# Fitting a nanobody to a helix-turn-helix protein

A surface that mixes hydrophobic side chains, charged groups and exposed backbone poses a chemical problem: a binder must cover the nonpolar parts without depriving polar groups of partners. Such a site lies on this target, a helix-turn-helix protein from Flavobacteriaceae. All structures and binding outcomes here are computed, and none is backed by experiment.

Target: MKTDSIILLKLIGRRIKELREQKNLSQLQLANEVDLSKTHLGRIERAESNVTVESLTRIANYFEVRITYFFESEE

Starting nanobody: QVQLVESGGGLVQAGGSLRLSCAASGSISRFAALGWYRQAPGKQRELVAVILRQVLALYADSVEGRSTISSDNAKNTVYLQLSSLKPEDTAVYYCNAEPPGSRRRSDGGEYWGQGTQVTVSS

The predicted pose of the binder on its target:
């Protein structure tokens, strides 16, 4: 369902932002590290576009987490 | 333990279609991610498609617009429909499932199938 998908995209974007901020990185700094434009990373964090497999994988690799980290409970 | 078995591969002409299936020996309803990877000869395994919590499907650029990932909890099966097949789609395709609660790559909690060969001829 599209509504459930949008909710999950928002959660993913929020958790990427939280991880970035925990490392004291600006959007530009993270975007450079994961080979994305700052604009593209900003849209991902705000859930303003679909995230690609490549983009999400690059971000997960940088933080050394699985993709599921971005939407699973910390339990 | 959950076992994953892929099927549906084979030899297909360029421009054709295939539906790959991944049958699980147990329930797939609680997995956080269900996905398909592929590995061509001499290349690293790459993520092709993943469905997150069975609601959000994400695709690699190389297959976007011509692939669909889906799941069927009643049959404990994950599907990948590929169309407009190209010779570069030739690879062994692997099913992957990630259980809930995984936080780090070193958790070792994911499951893999043995793979199914897809060969696209021109």
């Amino acid at each position: 369902m599209k509504t459930d998908s949008i909710i999950l995209l928002k959660l993913i974007g929020r958790r990427i932002k939280e991880l970035r901020e925990q490392k004291n990185l600006s959007q530009l700094q993270l975007a450079n590290e994961v080979d994305l434009s700052k604009t593209h990373l900003g849209r991902i964090e705000r859930a303003e576009s679909n995230v690609t497999v490549e983009s999400l994988t690059r971000i997960a690799n940088y933080f050394e987490v699985r993709i599921t980290y971005f939407f699973e409970s910390e339990e | 333990q959950v076992q994953l078995v892929e099927s549906g591969g084979g030899l297909v002409q360029a421009g054709g279609s295939l539906r790959l299936s991944c049958a699980a020996s147990g329930s797939i309803s609680r997995f956080a991610a269900l996905g398909w990877y592929r590995q061509a000869p001499g290349k690293q395994r790459e993520l092709v498609a993943v469905i997150l919590r069975q609601v959000l499907a994400l695709y690699a650029d190389s297959v976007e617009g011509r692939s669909t990932i889906s799941s069927d909890n009643a049959k404990n099966t994950v599907y990948l429909q590929l169309s407009s097949l190209k010779p570069e789609d030739t690879a062994v395709y692997y099913c992957n499932a990630e259980p809930p609660g995984s936080r780090r790559r070193s958790d070792g909690g994911e499951y893999w199938g043995q793979g199914t060969q897809v060969t696209v001829s021109s």

Residues are numbered sequentially along each chain, without an antibody numbering scheme. Initially, the binder's CDR2 loop meets target Leu8, Leu9, Ile67 and Phe71, while CDR3 runs past target Arg66, Glu72 and Glu74. Each mutant is made from the current lead, initially the starting nanobody, and replaces it only if predicted to bind better.

## Mutant 1: binder positions 59 and 103

The p.Tyr59Lys + p.Arg103Lys mutant is predicted to reduce binding. In CDR2, Lys59 loses tyrosine's backbone hydrogen bond with target Val53. In CDR3, Lys103 gains a backbone bond with target Arg66, but lacks arginine's salt bridge to target Glu74 and lies near the like-charged target Arg15. Either edit could be responsible.

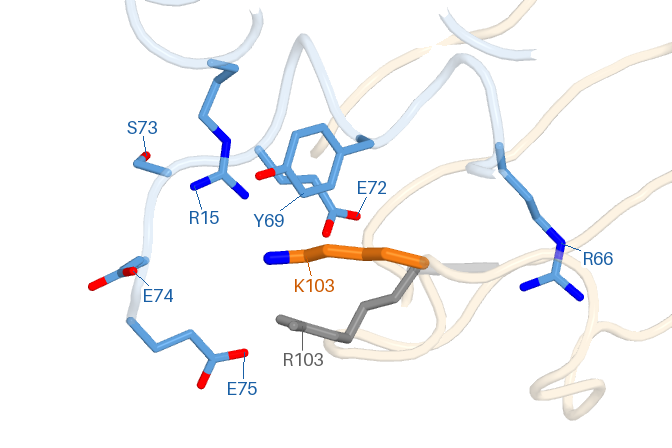
Binder p.Arg103Lys near target Arg15, Arg66 and Glu74, with the old side chain gray, the new one orange and target residues blue. Each close-up shows one of several predicted models, with close polar atoms joined by dashes; the text counts only contacts that most of the models share.

## Mutant 2: binder positions 53 and 108

It would seem that p.Arg53Phe + p.Gly108Ala leaves predicted affinity far lower. Phe53 still rests against target Phe71 but cannot donate arginine's hydrogen bond to its backbone, and binder Ala32 in CDR1 loses its packing. Residue 108 only grazes target Arg66 before and after, so suspicion falls mainly on position 53.

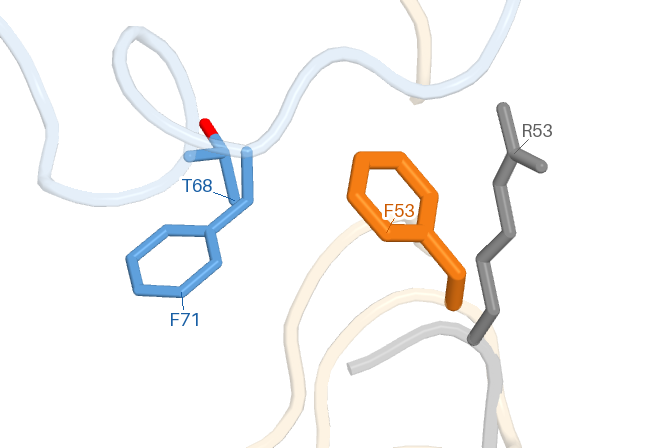
Binder p.Arg53Phe beside target Thr68 and Phe71, with the old binder laid onto the new pose.

## Mutant 3: binder positions 102 and 105

With p.Ser102Ala + p.Arg105Pro in place, modelled binding is stronger. Ala102 packs against target Arg66, where serine made a hydrogen bond. Pro105 gives up arginine's bonds to target Asn61 and Val65 but keeps the Val65 packing, and the backbones of binder residues 105 and 108 now bond to target Arg66. A better-seated CDR3 may outweigh the losses, which include binder Arg103's salt bridge. Both edits enter the current lead.

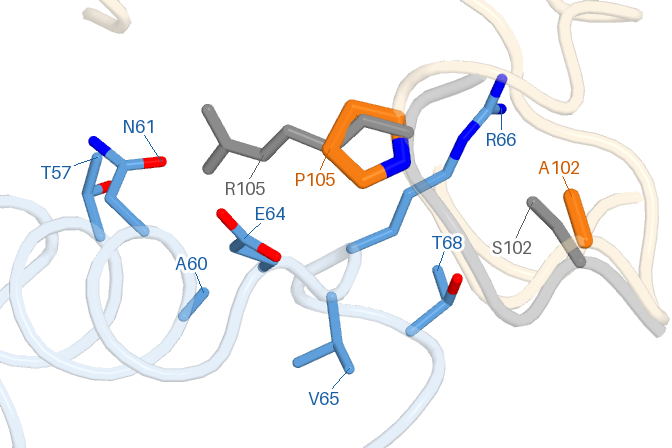
Binder p.Ser102Ala + p.Arg105Pro near target Asn61, Val65 and Arg66.

## Mutant 4: binder positions 98 and 101

Provided p.Glu98Arg + p.Gly101Arg is present, the binder's hold is expected to loosen greatly. No reliable complex emerges. In the current lead, Glu98 lies against target Thr68 and the Gly101 backbone bonds to target Glu72. Two bulky cations may crowd this stretch or repel target Arg66.

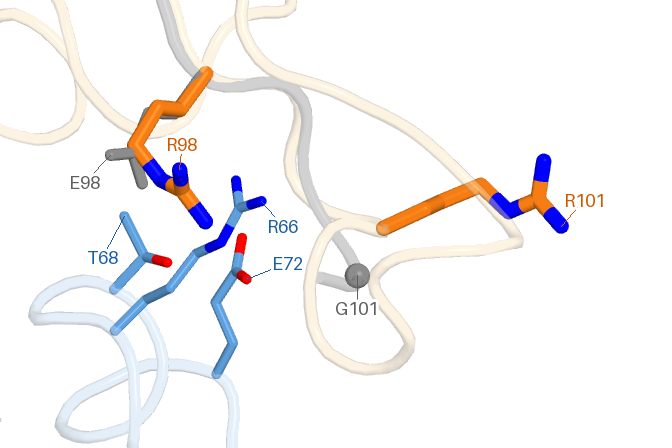
Binder p.Glu98Arg + p.Gly101Arg laid onto the earlier pose, near target Arg66, Thr68 and Glu72.

## Mutant 5: binder positions 98 and 102

Predicted engagement by the p.Glu98Trp + p.Ala102Glu mutant wanes sharply. Trp98 keeps contact with target Thr68 and reaches Arg66, but Glu102 trades alanine's packing on that arginine for a place near the like-charged target Glu74. Binder Gly101 also loses its backbone bond. Bulk, repulsion or both could explain the result.

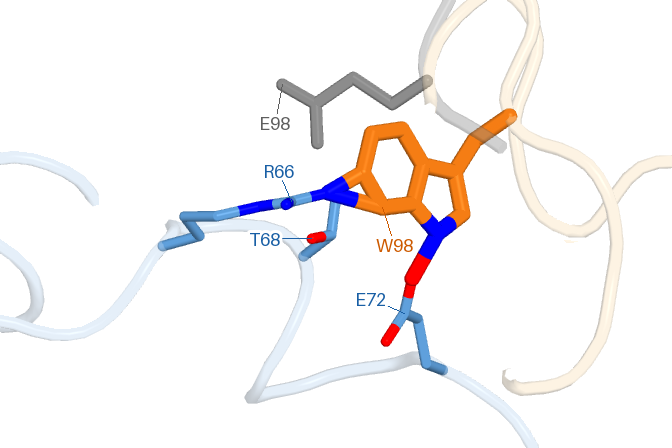
Binder p.Glu98Trp beside target Arg66, Thr68 and Glu72.

## Mutant 6: binder positions 52 and 110

The p.Leu52Arg + p.Glu110Phe mutant is predicted to reduce binding severely. Its placement on the target is uncertain. The edits put a charge where Leu52 packs against target Phe71 and remove Glu110's salt bridge to target Arg66, so either could be costly.

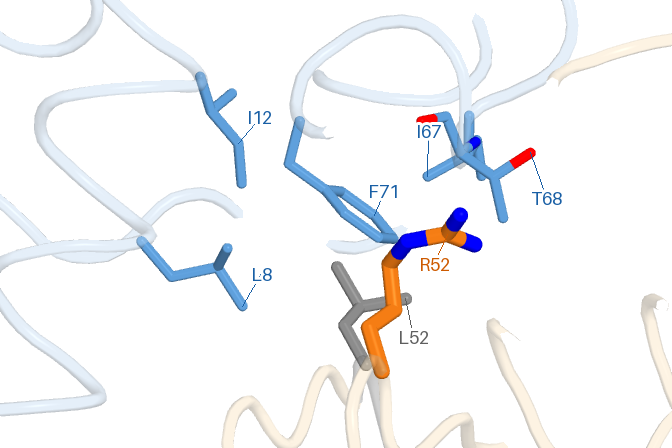
Binder p.Leu52Arg laid onto the earlier pose, among target Leu8, Ile12, Ile67 and Phe71.

## Mutant 7: binder positions 52 and 110

It would seem that p.Leu52Asp + p.Glu110Ser leaves computed affinity much lower. Again the model settles on no complex. The hydrophobic patch around target Phe71 may reject charge of either sign, although both mutants also remove binder Glu110's salt bridge, so the causes remain entangled.

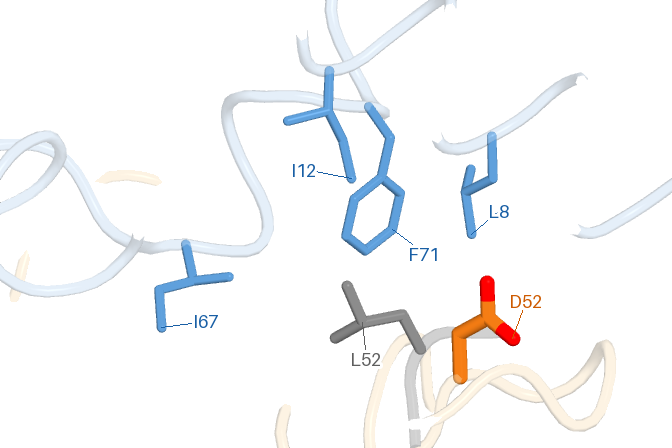
Binder p.Leu52Asp laid onto the earlier pose, among target Leu8, Ile12, Ile67 and Phe71.

## Mutant 8: binder positions 104 and 108

With p.Arg104Lys + p.Gly108Arg in place, predicted binding is weaker. Lys104 preserves the backbone bond to target Arg66, whereas Arg108 loses the one glycine makes and scarcely reaches that residue. Glycine may permit a backbone shape that arginine resists, though the edits are not separated.

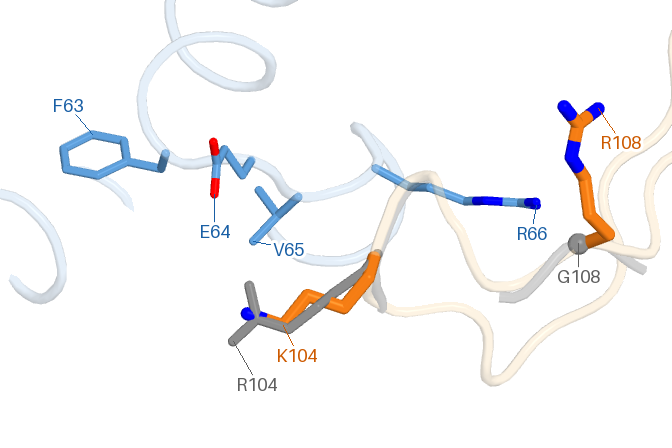
Binder p.Arg104Lys + p.Gly108Arg near target Glu64, Val65 and Arg66.

## Mutant 9: binder position 100

Provided p.Pro100Arg is present, the binder's hold is expected to tighten. Proline only brushes target Glu72, while arginine packs against it. Binder Ala32 regains contact with that glutamate, and binder Arg53 forms a salt bridge to it. This single edit probably helps by bringing a long cationic side chain to an acidic loop, and it joins the current lead.

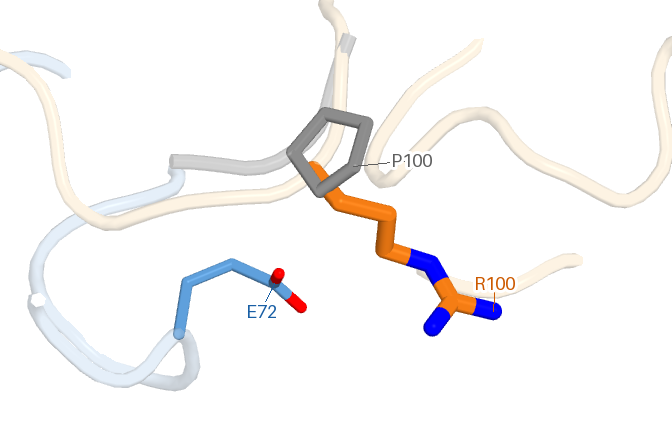
Binder p.Pro100Arg beside target Glu72.

## Mutant 10: binder positions 100 and 103

Modelled engagement by the p.Arg100Pro + p.Arg103Ala mutant falls steeply. Restoring proline forfeits the packing on target Glu72, and binder Arg53's salt bridge disappears. Ala103 keeps its backbone bond with target Arg66 but shifts its packing to target Tyr69. The loss exceeds the preceding gain, suggesting that Arg103 also contributes.

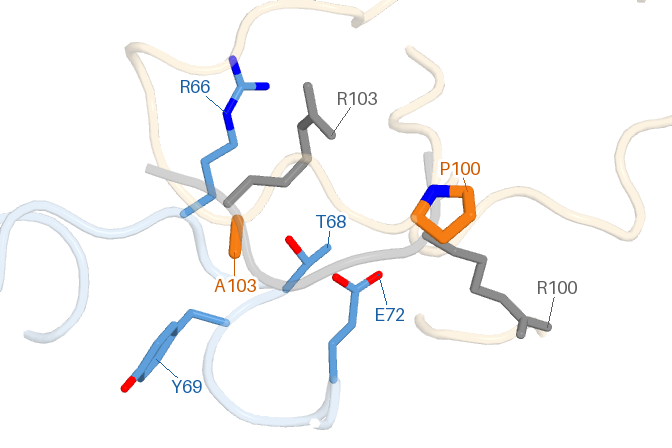
Binder p.Arg100Pro + p.Arg103Ala near target Arg66, Tyr69 and Glu72.

## Mutant 11: binder positions 53 and 101

The p.Arg53Thr + p.Gly101Gln mutant is predicted to reduce binding greatly. It has no dependable pose. Threonine lacks the reach and charge with which Arg53 spans target Leu8, Phe71 and Glu72, while glutamine may disturb Gly101's backbone bond to target Glu72.

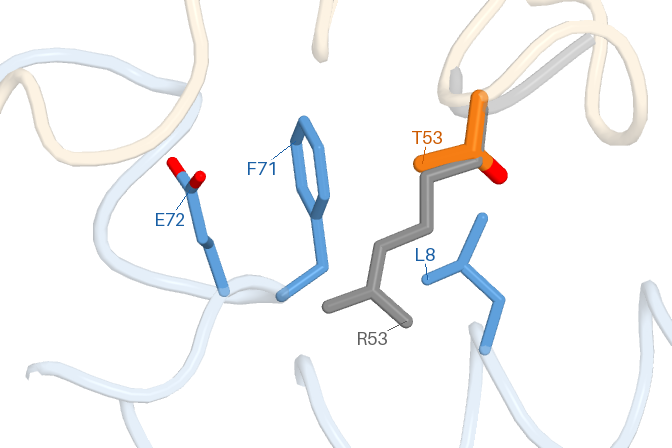
Binder p.Arg53Thr near target Leu8, Phe71 and Glu72.

## Mutant 12: binder position 53

It would seem that p.Arg53Tyr leaves predicted affinity far lower. This edit alone leaves the complex unresolved. Tyrosine offers packing surface and a hydrogen bond donor, but cannot form a salt bridge with target Glu72. Taken with phenylalanine and threonine, it suggests that this position needs arginine's flexible length and charge.

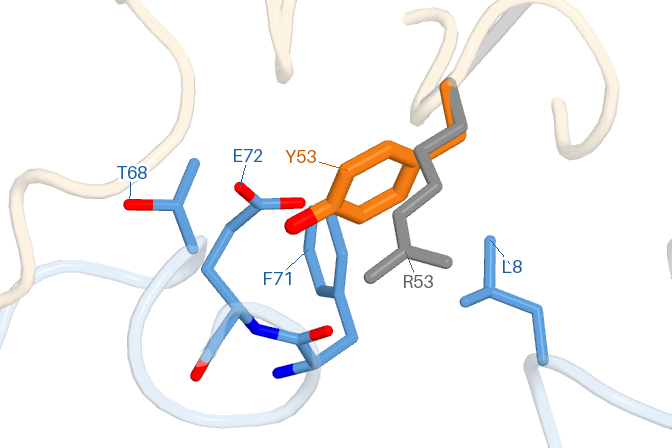
Binder p.Arg53Tyr laid onto the earlier pose, near target Leu8, Phe71 and Glu72.

## Mutant 13: binder positions 98 and 104

With p.Glu98Ile + p.Arg104Tyr in place, computed binding is stronger. Ile98 keeps the packing on target Arg66 and Thr68 while surrendering the salt bridge that Glu98 has by now formed with Arg66. Tyr104 retains its backbone bond to that arginine and adds packing on target Val65 and Tyr69. Better nonpolar coverage plausibly repays the lost charge pair, though neither edit is tested alone. Both enter the current lead.

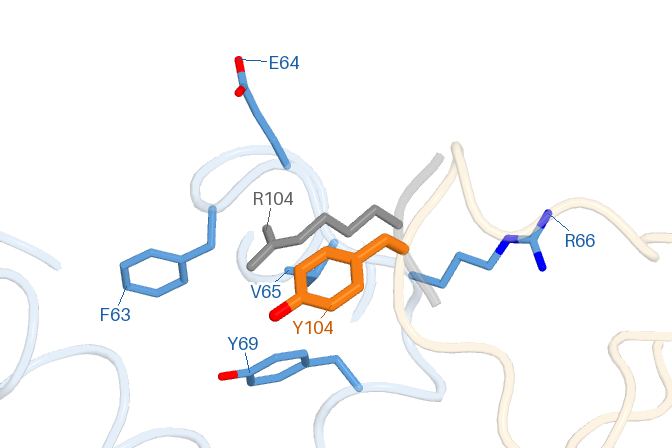
Binder p.Arg104Tyr near target Val65, Arg66 and Tyr69.

## Mutant 14: binder position 32

Provided p.Ala32Phe is present, the binder's hold is expected to loosen drastically. No trustworthy pose remains. Alanine's methyl group already touches target Thr68, Phe71 and Glu72, so a phenyl ring probably has no room.

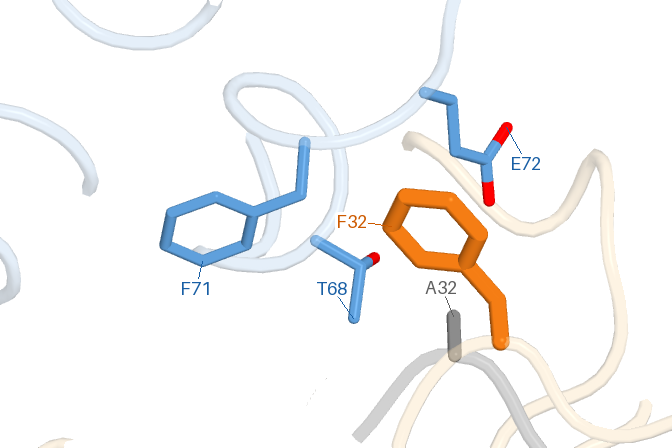
Binder p.Ala32Phe beside target Thr68, Phe71 and Glu72.

## Mutant 15: binder position 105

Predicted engagement by the p.Pro105Trp mutant persists essentially unchanged. Proline packs only on target Val65, whereas tryptophan also covers target Asn61, Glu64 and Arg66 and adds hydrogen bonds. Binder Ile98 meanwhile loses contact with target Arg66. The contacts do not explain why the larger footprint brings no gain, and the current lead keeps proline.

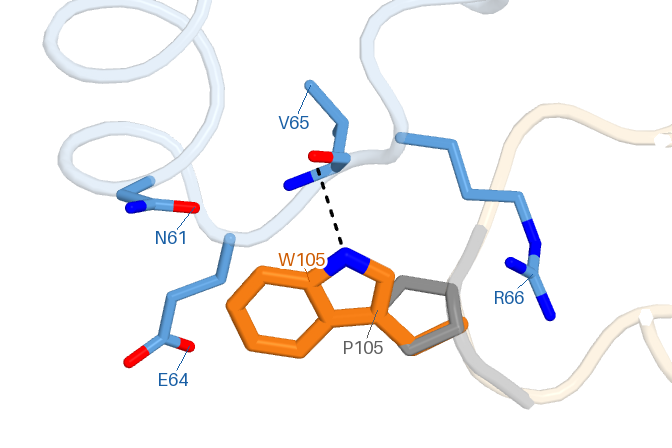
Binder p.Pro105Trp against target Asn61, Glu64, Val65 and Arg66.

## Mutant 16: binder positions 52 and 103

The p.Leu52Arg + p.Arg103Lys mutant is predicted to reduce binding severely. Its pose is undetermined. Charge again replaces Leu52 beside target Phe71, this time with binder Glu110 intact. However, lysine may also fail to reproduce Arg103's present contacts, which include packing on target Tyr69 and a restored salt bridge to target Glu74.

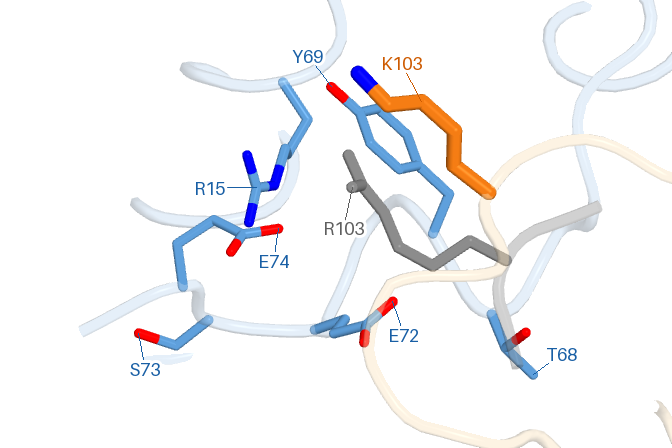
Binder p.Arg103Lys near target Tyr69, Glu72 and Glu74.

## Mutant 17: binder positions 55 and 103

It would seem that p.Val55His + p.Arg103Ser leaves modelled affinity much lower. Val55 packs on target Asp4 and Leu8 and bonds through its backbone to target Ser5, but histidine makes no lasting contact. Ser103 finds hydrogen bonds to target Thr68, Tyr69 and Glu72, yet loses the salt bridge to target Glu74. The new bonds apparently cannot offset the losses in both loops.

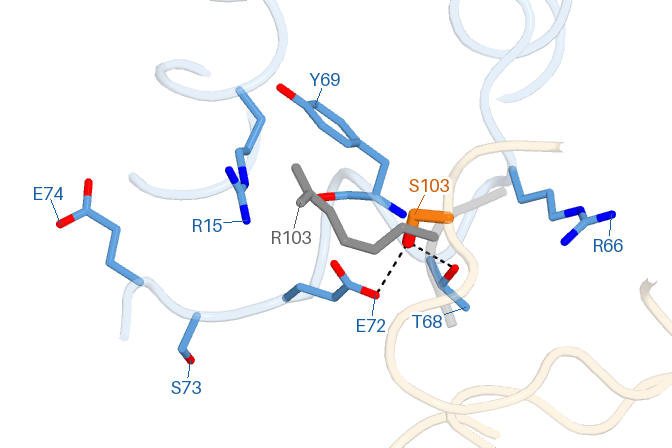
Binder p.Arg103Ser near target Thr68, Tyr69, Glu72 and Glu74.

## The resulting design

The best design is mutant 13, which carries p.Glu98Ile + p.Arg100Pro's reverse, p.Pro100Arg, together with p.Ser102Ala + p.Arg104Tyr + p.Arg105Pro. All these edits lie in CDR3. It is predicted to bind far better than the starting nanobody, with a confidently modelled interface.

Final nanobody: QVQLVESGGGLVQAGGSLRLSCAASGSISRFAALGWYRQAPGKQRELVAVILRQVLALYADSVEGRSTISSDNAKNTVYLQLSSLKPEDTAVYYCNAIPRGARYPSDGGEYWGQGTQVTVSS

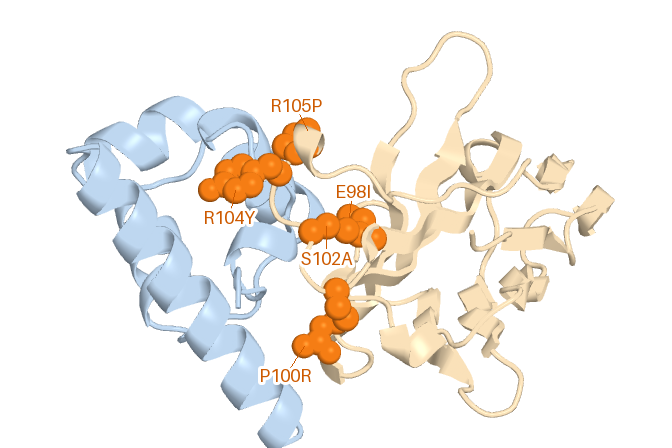
The whole final complex, with the target pale blue, the binder pale orange and side chains that differ from the start as orange spheres.

## What this target wants from a binder

Around target Leu8 and Phe71, the predictions favor a close hydrophobic fit: a small Ala32 and aliphatic Leu52 and Val55 on the binder. Along the acidic loop containing target Glu72 and Glu74, they favor binder arginines at 53, 100 and 103. Single edits support the first two, while the evidence for Arg103, Leu52 and Val55 comes only from paired edits.

Near target Val65, Arg66, Thr68 and Tyr69, the predictions favor binder Ile98 and Tyr104 as a pair, and a CDR3 backbone free to form hydrogen bonds, with Gly101, Ala102 and Gly108. Binder Glu110 keeps its salt bridge to target Arg66, and position 105 accepts proline or tryptophan.

The models argue against bulk at binder position 32 and against replacing Arg53. More tentatively, they disfavor charge at 52, arginine or tryptophan at 98, an acid at 102, and larger residues in place of either glycine.